An arginine stands among the leucines on a helical face of the target, a Tetracyclin repressor-like C-terminal domain-containing protein from Catellatospora. A nanobody covers this face and reaches a tryptophan near the chain's end. All structures and effects on binding here are computed guesses, presumably sensible ones, and none is measured.

Target: MAPNERAAWHGYLLVIEGVAPVVRQARGRGEATAEFAALHAHLDRHAVAWGLDGLRLLGVATRAHVMHRRGDHETAFTLLQALARRLFAMSSPTAAGRRGDSWR

Starting nanobody: DVQLVESGGGLVQAGGSLRLSCAASGFTDSFNVMYWGRQAPGKGREWVSGILWAVSITAYASSVKGRFTISRDNAKNTLYLQMNNLKPEDTALYYCVKEPDDRGDLDIFDEKFDYWGQGTQVTVSS

A model of the two together, with the target as the first chain:
Amino acid sequence: MAPNERAAWHGYLLVIEGVAPVVRQARGRGEATAEFAALHAHLDRHAVAWGLDGLRLLGVATRAHVMHRRGDHETAFTLLQALARRLFAMSSPTAAGRRGDSWR
Amino acid sequence: DVQLVESGGGLVQAGGSLRLSCAASGFTDSFNVMYWGRQAPGKGREWVSGILWAVSITAYASSVKGRFTISRDNAKNTLYLQMNNLKPEDTALYYCVKEPDDRGDLDIFDEKFDYWGQGTQVTVSS
């Protein structure tokens, strides 16, 4: 597995095993702070190598975090599902290759 | 309504430089990506460079890395593309593009939902 695909897989796990479960069960605000911090750090580290997808992933993760802090956990969870779907696709060479050519 | 107005295109000799500008208005969310795309005659659209507006994180297509620089002026709500060492293959209509603010159930990774300017022509002669 290429380094960019391994990094996408790790990001996927941070979402589905880290952030999403906490946000899904959240009653207040800010319960997932440490989990979002870990996700942001991972995405920051790899964003340049991922190109446009990396920038978009950072944007979506940031918006999900803002929604969670505002108490809109339903919107935050929906954004996290979208994030997870994209990271999963990026971790798969067949799916990632086809999606990566939407511009070219 | 989001409005994107590109300028700074023109005719330039190979090896030359141009600076493109995109005046943006009407957007409400600074967490979105803005980017430059281009389309050469008879070819598909190509992603060139993008920036995550809030934190100024940038990325480049391999064909322009080291020659082009994306930047922003937050006070003027303006996106820039500095193009150096221009080549004939850089000849294209250059578009400023912004992601939509509303992320609900939309496929947020699908470029067809993005806002596109009308473009500015860059022509590089040999």

Residues are numbered sequentially along each chain, with no antibody scheme. The arginine, target Arg56, forms salt bridges with binder Glu99 and Asp114, while binder Val33, Tyr35 and Phe109 surround it. The tryptophan, target Trp103, rests against the nanobody framework. Each variant is made from, and compared with, the best design so far, called the template.

D29Y, in CDR1, is predicted to be neutral. Binder Asp29 forms a salt bridge with target Arg63, whereas the tyrosine finds no lasting partner. Binder Phe31 gains contact with that arginine, and the template is unchanged.

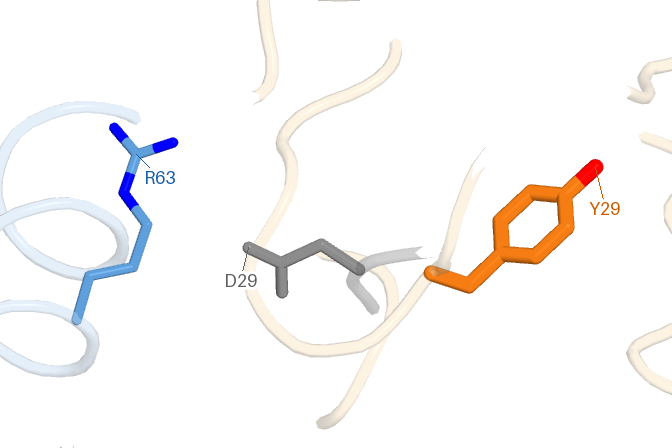
D29Y is shown with the old side chain in gray, the new one in orange and target Arg63 in blue. In every panel, a dashed line is a polar contact in that particular model; some don't hold up in repeat predictions, and the text doesn't count them.

D29W also ranks level with the template and is not kept. As with tyrosine, target Arg63 loses both the salt bridge and a hydrogen bond from binder Asn32, so these polar links seem dispensable.

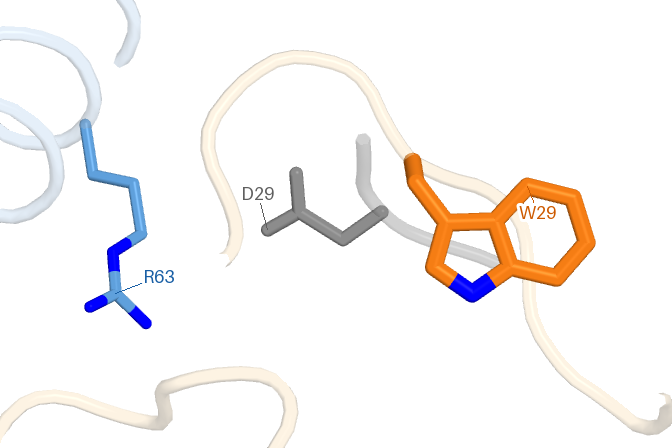
D29W is shown with target Arg63.

V33Y, in CDR1, comes out far behind in the prediction. The valine fits against target Leu55 and Arg56, and with tyrosine the nanobody cannot be placed reliably. A large ring probably has no room so close to the helix.

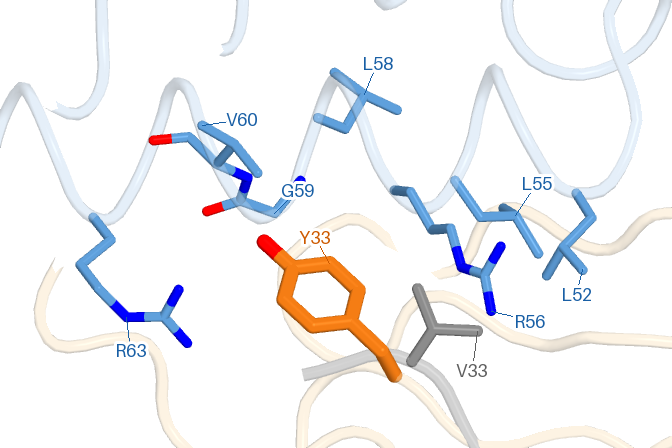
The V33Y variant is laid onto the template's pose, near target Leu55, Arg56 and Gly59.

Y35E+G50I is predicted to be strongly deleterious, and yields no trustworthy binding arrangement. Binder Tyr35 lies against target Leu52 and Trp103 and hydrogen-bonds to Arg56, while binder Gly50, in CDR2, grazes target Leu55. A charge among nonpolar neighbors could be costly, as could bulk in place of glycine, but the two effects cannot be separated.

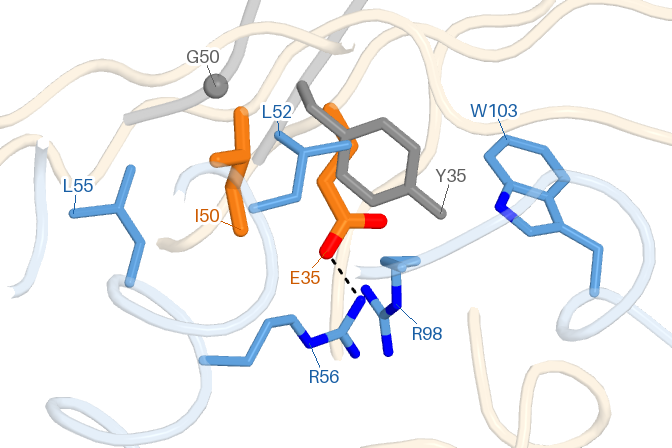
Y35E+G50I is shown with target Leu52, Leu55, Arg56 and Trp103.

V33I+I57L leaves the ranking about where it is, and the template stands. Binder Ile33 keeps the valine's contacts with target Leu55 and Arg56, suggesting room for a modest aliphatic extension. In CDR2, Leu57 still touches target Leu55 but, unlike the isoleucine, misses Leu58.

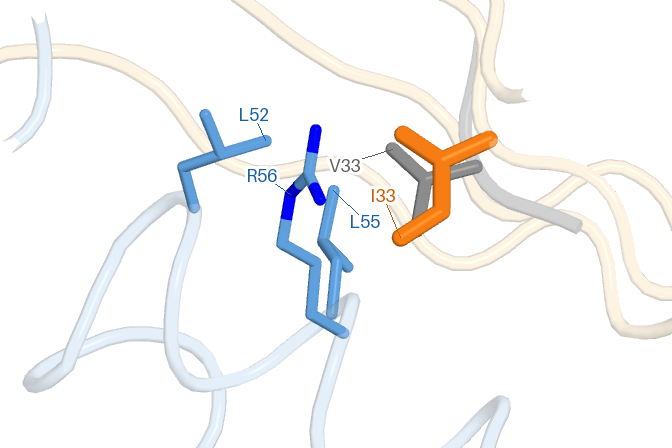
V33I is shown beside target Leu52, Leu55 and Arg56.

N32E, in CDR1, is predicted to make little difference and is set aside. The asparagine's hydrogen bond to target Arg63 disappears, and the glutamate forms no stable contact. An opposite charge nearby does not guarantee a salt bridge.

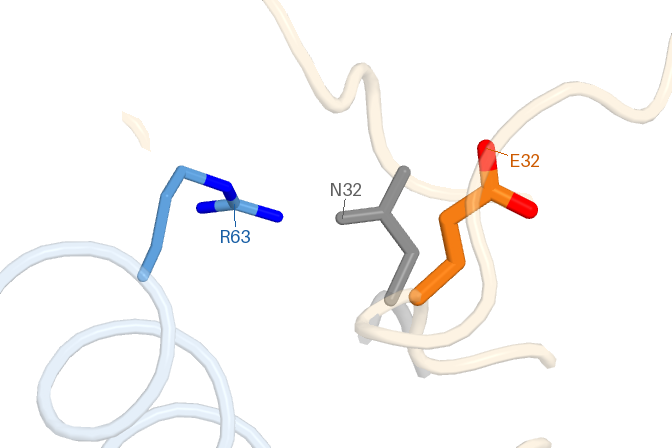
N32E is shown with target Arg63.

E99Q, in CDR3, is predicted to be beneficial and becomes the template. Glutamine still lies against target Arg56 but gives up the salt bridge, and binder Tyr35 loses its hydrogen bond there too. Farther along CDR3, Leu106 gains contacts with target Thr78 and Gln81. A neutral amide may be cheaper to bury than a carboxylate, or may let the loop settle differently.

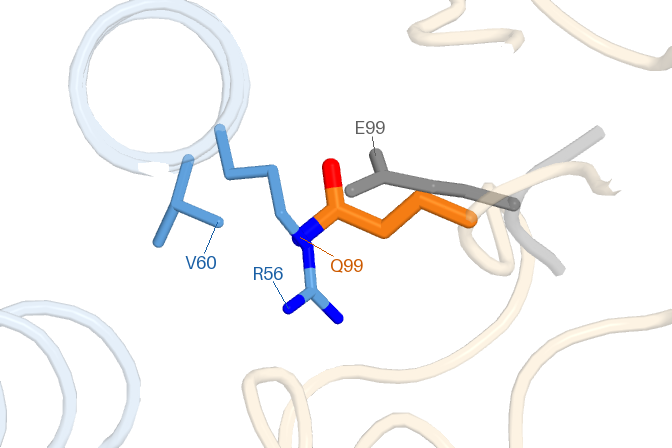
E99Q is shown beside target Arg56 and Val60.

E111D, in CDR3, ranks lower than this new template. The glutamate rests on target Trp103, and the shorter aspartate keeps that contact while adding hydrogen bonds to Ser102 and Trp103. However, binder Gln99, Leu106 and Phe109 lose contact with target Arg56, Gln81 and Ala82, respectively, which may outweigh the local gain.

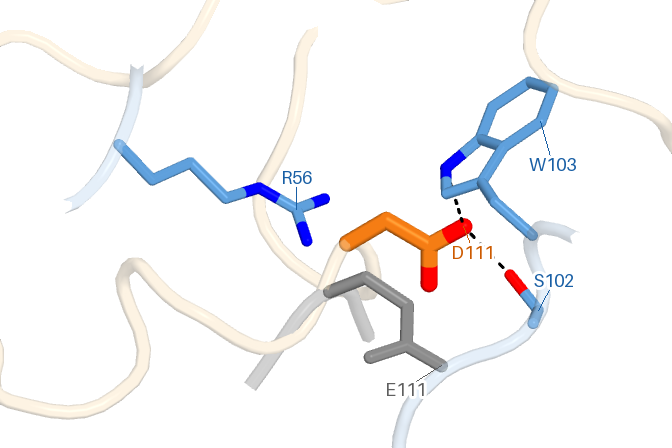
E111D is shown with target Arg56, Ser102 and Trp103.

The I108F variant is expected to be a weaker binder. This CDR3 isoleucine touches target Val60, and phenylalanine reaches Arg63 as well. Yet binder Gln99 leaves target Arg56, and binder Leu106 leaves target Thr78 and Gln81, so accommodating the ring may shift the loop.

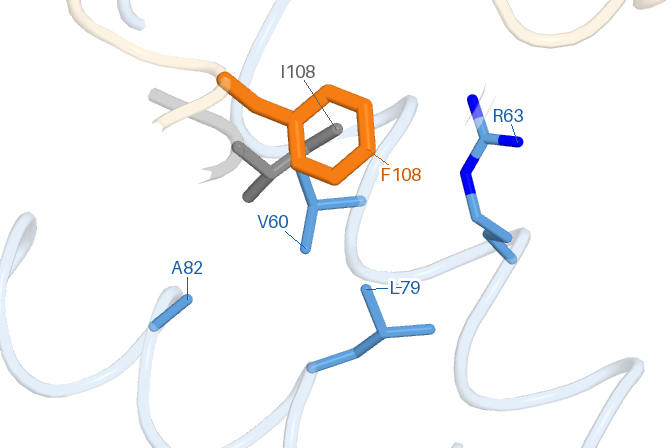
I108F is shown among target Val60, Arg63, Leu79 and Ala82.

D110S, also in CDR3, comes out behind in the prediction. Aspartate and serine both merely brush target Arg56, so direct contacts do not explain the result. Binder Gln99 and Leu106 again lose packing, hinting at an effect on loop shape.

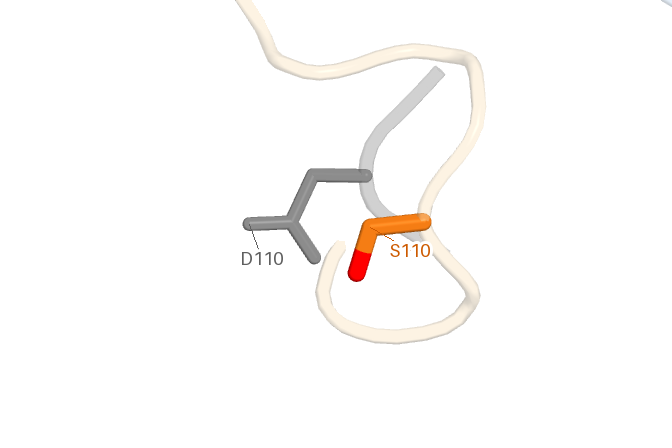
D110S is shown with no target residue close enough to draw.

G104D+E111D is predicted to be deleterious. In CDR3, Gly104 only skims the target, whereas Asp104 sits against target Thr75. Binder Asp111 hydrogen-bonds to target Ser102 and Trp103 but approaches the like charge of target Asp101. Repulsion or lost glycine flexibility could contribute, though E111D already ranks lower alone, leaving the role of G104D unclear.

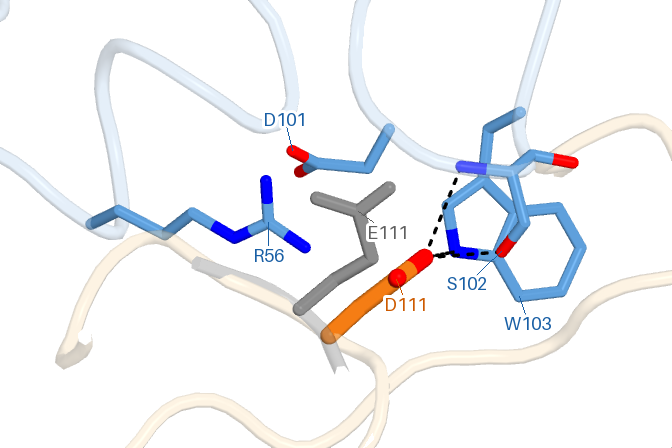
E111D is shown with target Arg56, Asp101, Ser102 and Trp103.

D101S+L106K, both in CDR3, ranks below the template. Binder Ser101 gains a backbone hydrogen bond to target Arg63, which the aspartate hardly reaches. Binder Leu106 nestles against target Thr78, Gln81, Ala82 and Arg85, while lysine keeps only a glancing contact with Arg85. A positive charge plausibly suits this patch poorly, although the pair does not isolate it.

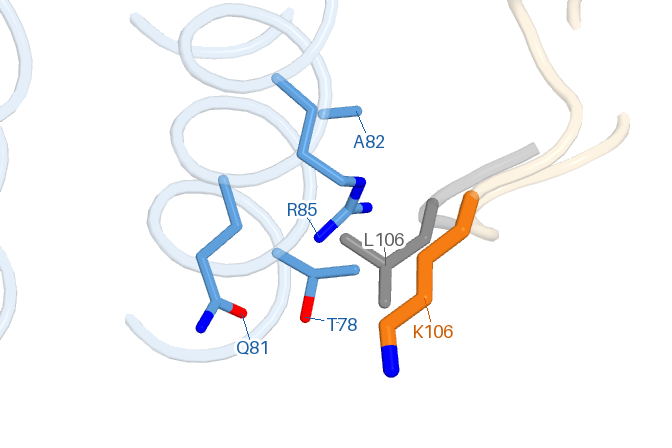
L106K is shown with target Thr78, Gln81, Ala82 and Arg85.

With D110N, the nanobody is expected to bind more weakly. Asparagine is close to aspartate in shape but uncharged, and it loses even the faint contact with target Arg56. Binder Leu106 and Phe109 also shed some packing. Together with the serine result, this suggests that the aspartate helps organize CDR3.

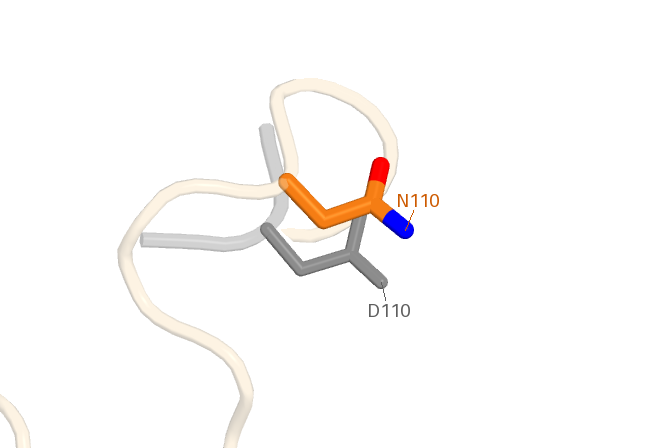
D110N is shown with no target residue in drawing range.

L106I comes out behind in the prediction. Isoleucine holds none of the leucine's contacts with target Thr78, Gln81, Ala82 and Arg85. Both side chains are nonpolar and equally large, so the likely difference is shape, since isoleucine branches closer to the backbone.

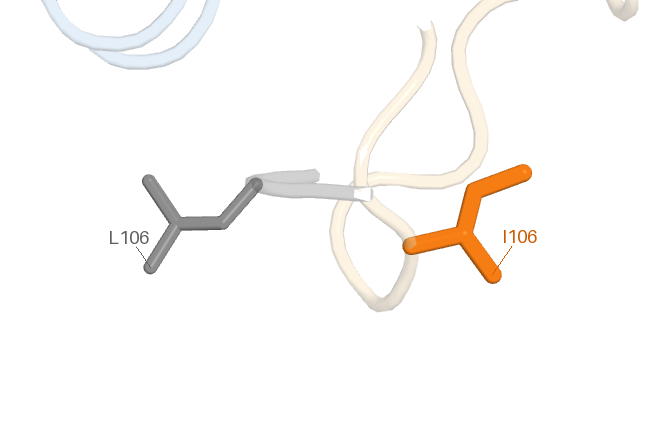
L106I is shown with the old binder laid onto the new pose and no target residue near enough to draw.

D114S, near the end of CDR3, is predicted to be deleterious. The salt bridge to target Arg56 vanishes, serine finds no replacement, and binder Leu106 loses some packing. With binder position 99 already neutral, removing this acid may leave the arginine's charge poorly balanced.

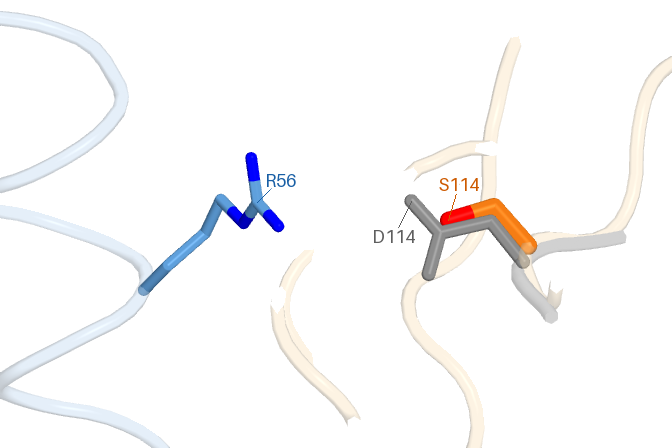
D114S is shown with target Arg56.

F31L+D110E ranks lower. In CDR1, Leu31 keeps the phenylalanine's contact with target Thr62 and adds Arg63. Binder Glu110 loses the aspartate's light touch on target Arg56, and binder Gln99 and Leu106 lose packing. Position 110 may need aspartate's length as well as its charge, but F31L could share the responsibility.

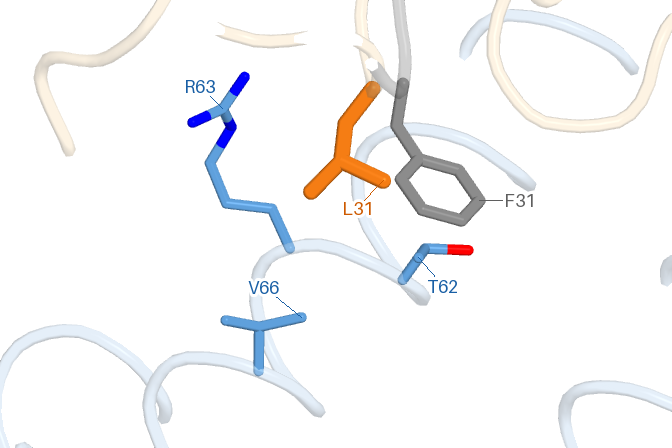
F31L is shown beside target Thr62, Arg63 and Val66.

I57K+E111D comes out ahead in the prediction and becomes the template. Binder Ile57 touches target Leu55, whereas lysine lays its hydrocarbon stem along Leu55 and Leu58 and reaches target Asp44, forming a salt bridge and a hydrogen bond to its backbone. Binder Asp111 trades the glutamate's packing on target Trp103 for hydrogen bonds to Ser102 and Trp103 and contact with target Asp101. Because E111D alone ranks lower on the same template, the lysine appears to drive the gain, though it may depend on the aspartate. Binder Gln99 and Leu106 lose packing here too, so those losses alone cannot explain the earlier setbacks.

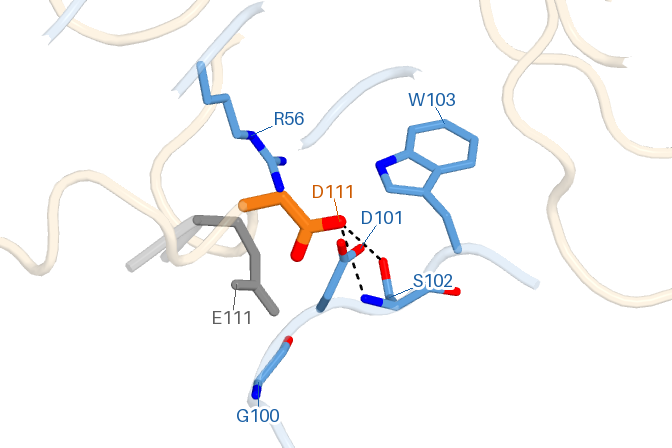
E111D is shown among target Arg56, Gly100, Asp101, Ser102 and Trp103.

The best design overall is I57K+E99Q+E111D. It ranks far higher than the starting nanobody, and its interface is predicted with moderate confidence.

Final nanobody: DVQLVESGGGLVQAGGSLRLSCAASGFTDSFNVMYWGRQAPGKGREWVSGILWAVSKTAYASSVKGRFTISRDNAKNTLYLQMNNLKPEDTALYYCVKQPDDRGDLDIFDDKFDYWGQGTQVTVSS

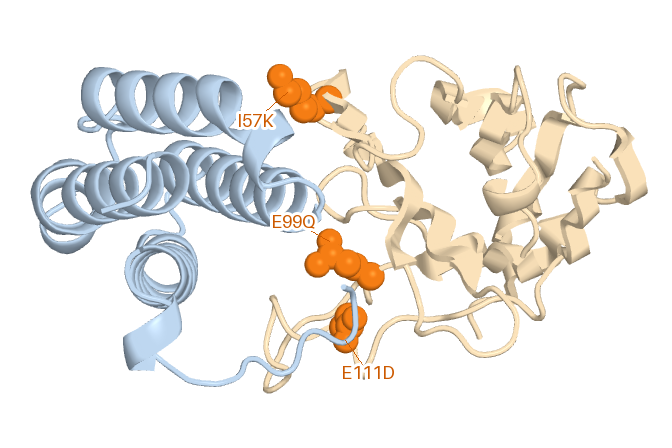
The final complex is shown with the target in pale blue, the binder in pale orange and the side chains that differ from the start as orange spheres.

Against this target, the predictions favor a close nonpolar fit along the helix. Binder position 33 suits a compact aliphatic residue, valine or isoleucine, over target Leu55 and Arg56, while binder Ile108 and Phe109 cover target Val60 and its surroundings. The binder aromatics Tyr35, Trp47 and Trp116 enclose target Trp103. Charge is favored selectively: a lysine at binder position 57 reaching target Asp44, neutral glutamine at 99, and aspartate retained at 110 and 114. Leucine is preferred at 106, although neither it nor Asp114 is a prominent contact in the final complex. Aspartate at 111 comes out ahead only alongside Lys57, and the substitutions at 29 and 32, near target Arg63, change little.

The predictions disfavor larger aromatic side chains at binder positions 33 and 108, and an acid at 35 combined with bulk at 50. They also argue against judging a CDR3 substitution by its new contacts alone, since even a conservative change can alter packing along the rest of the loop.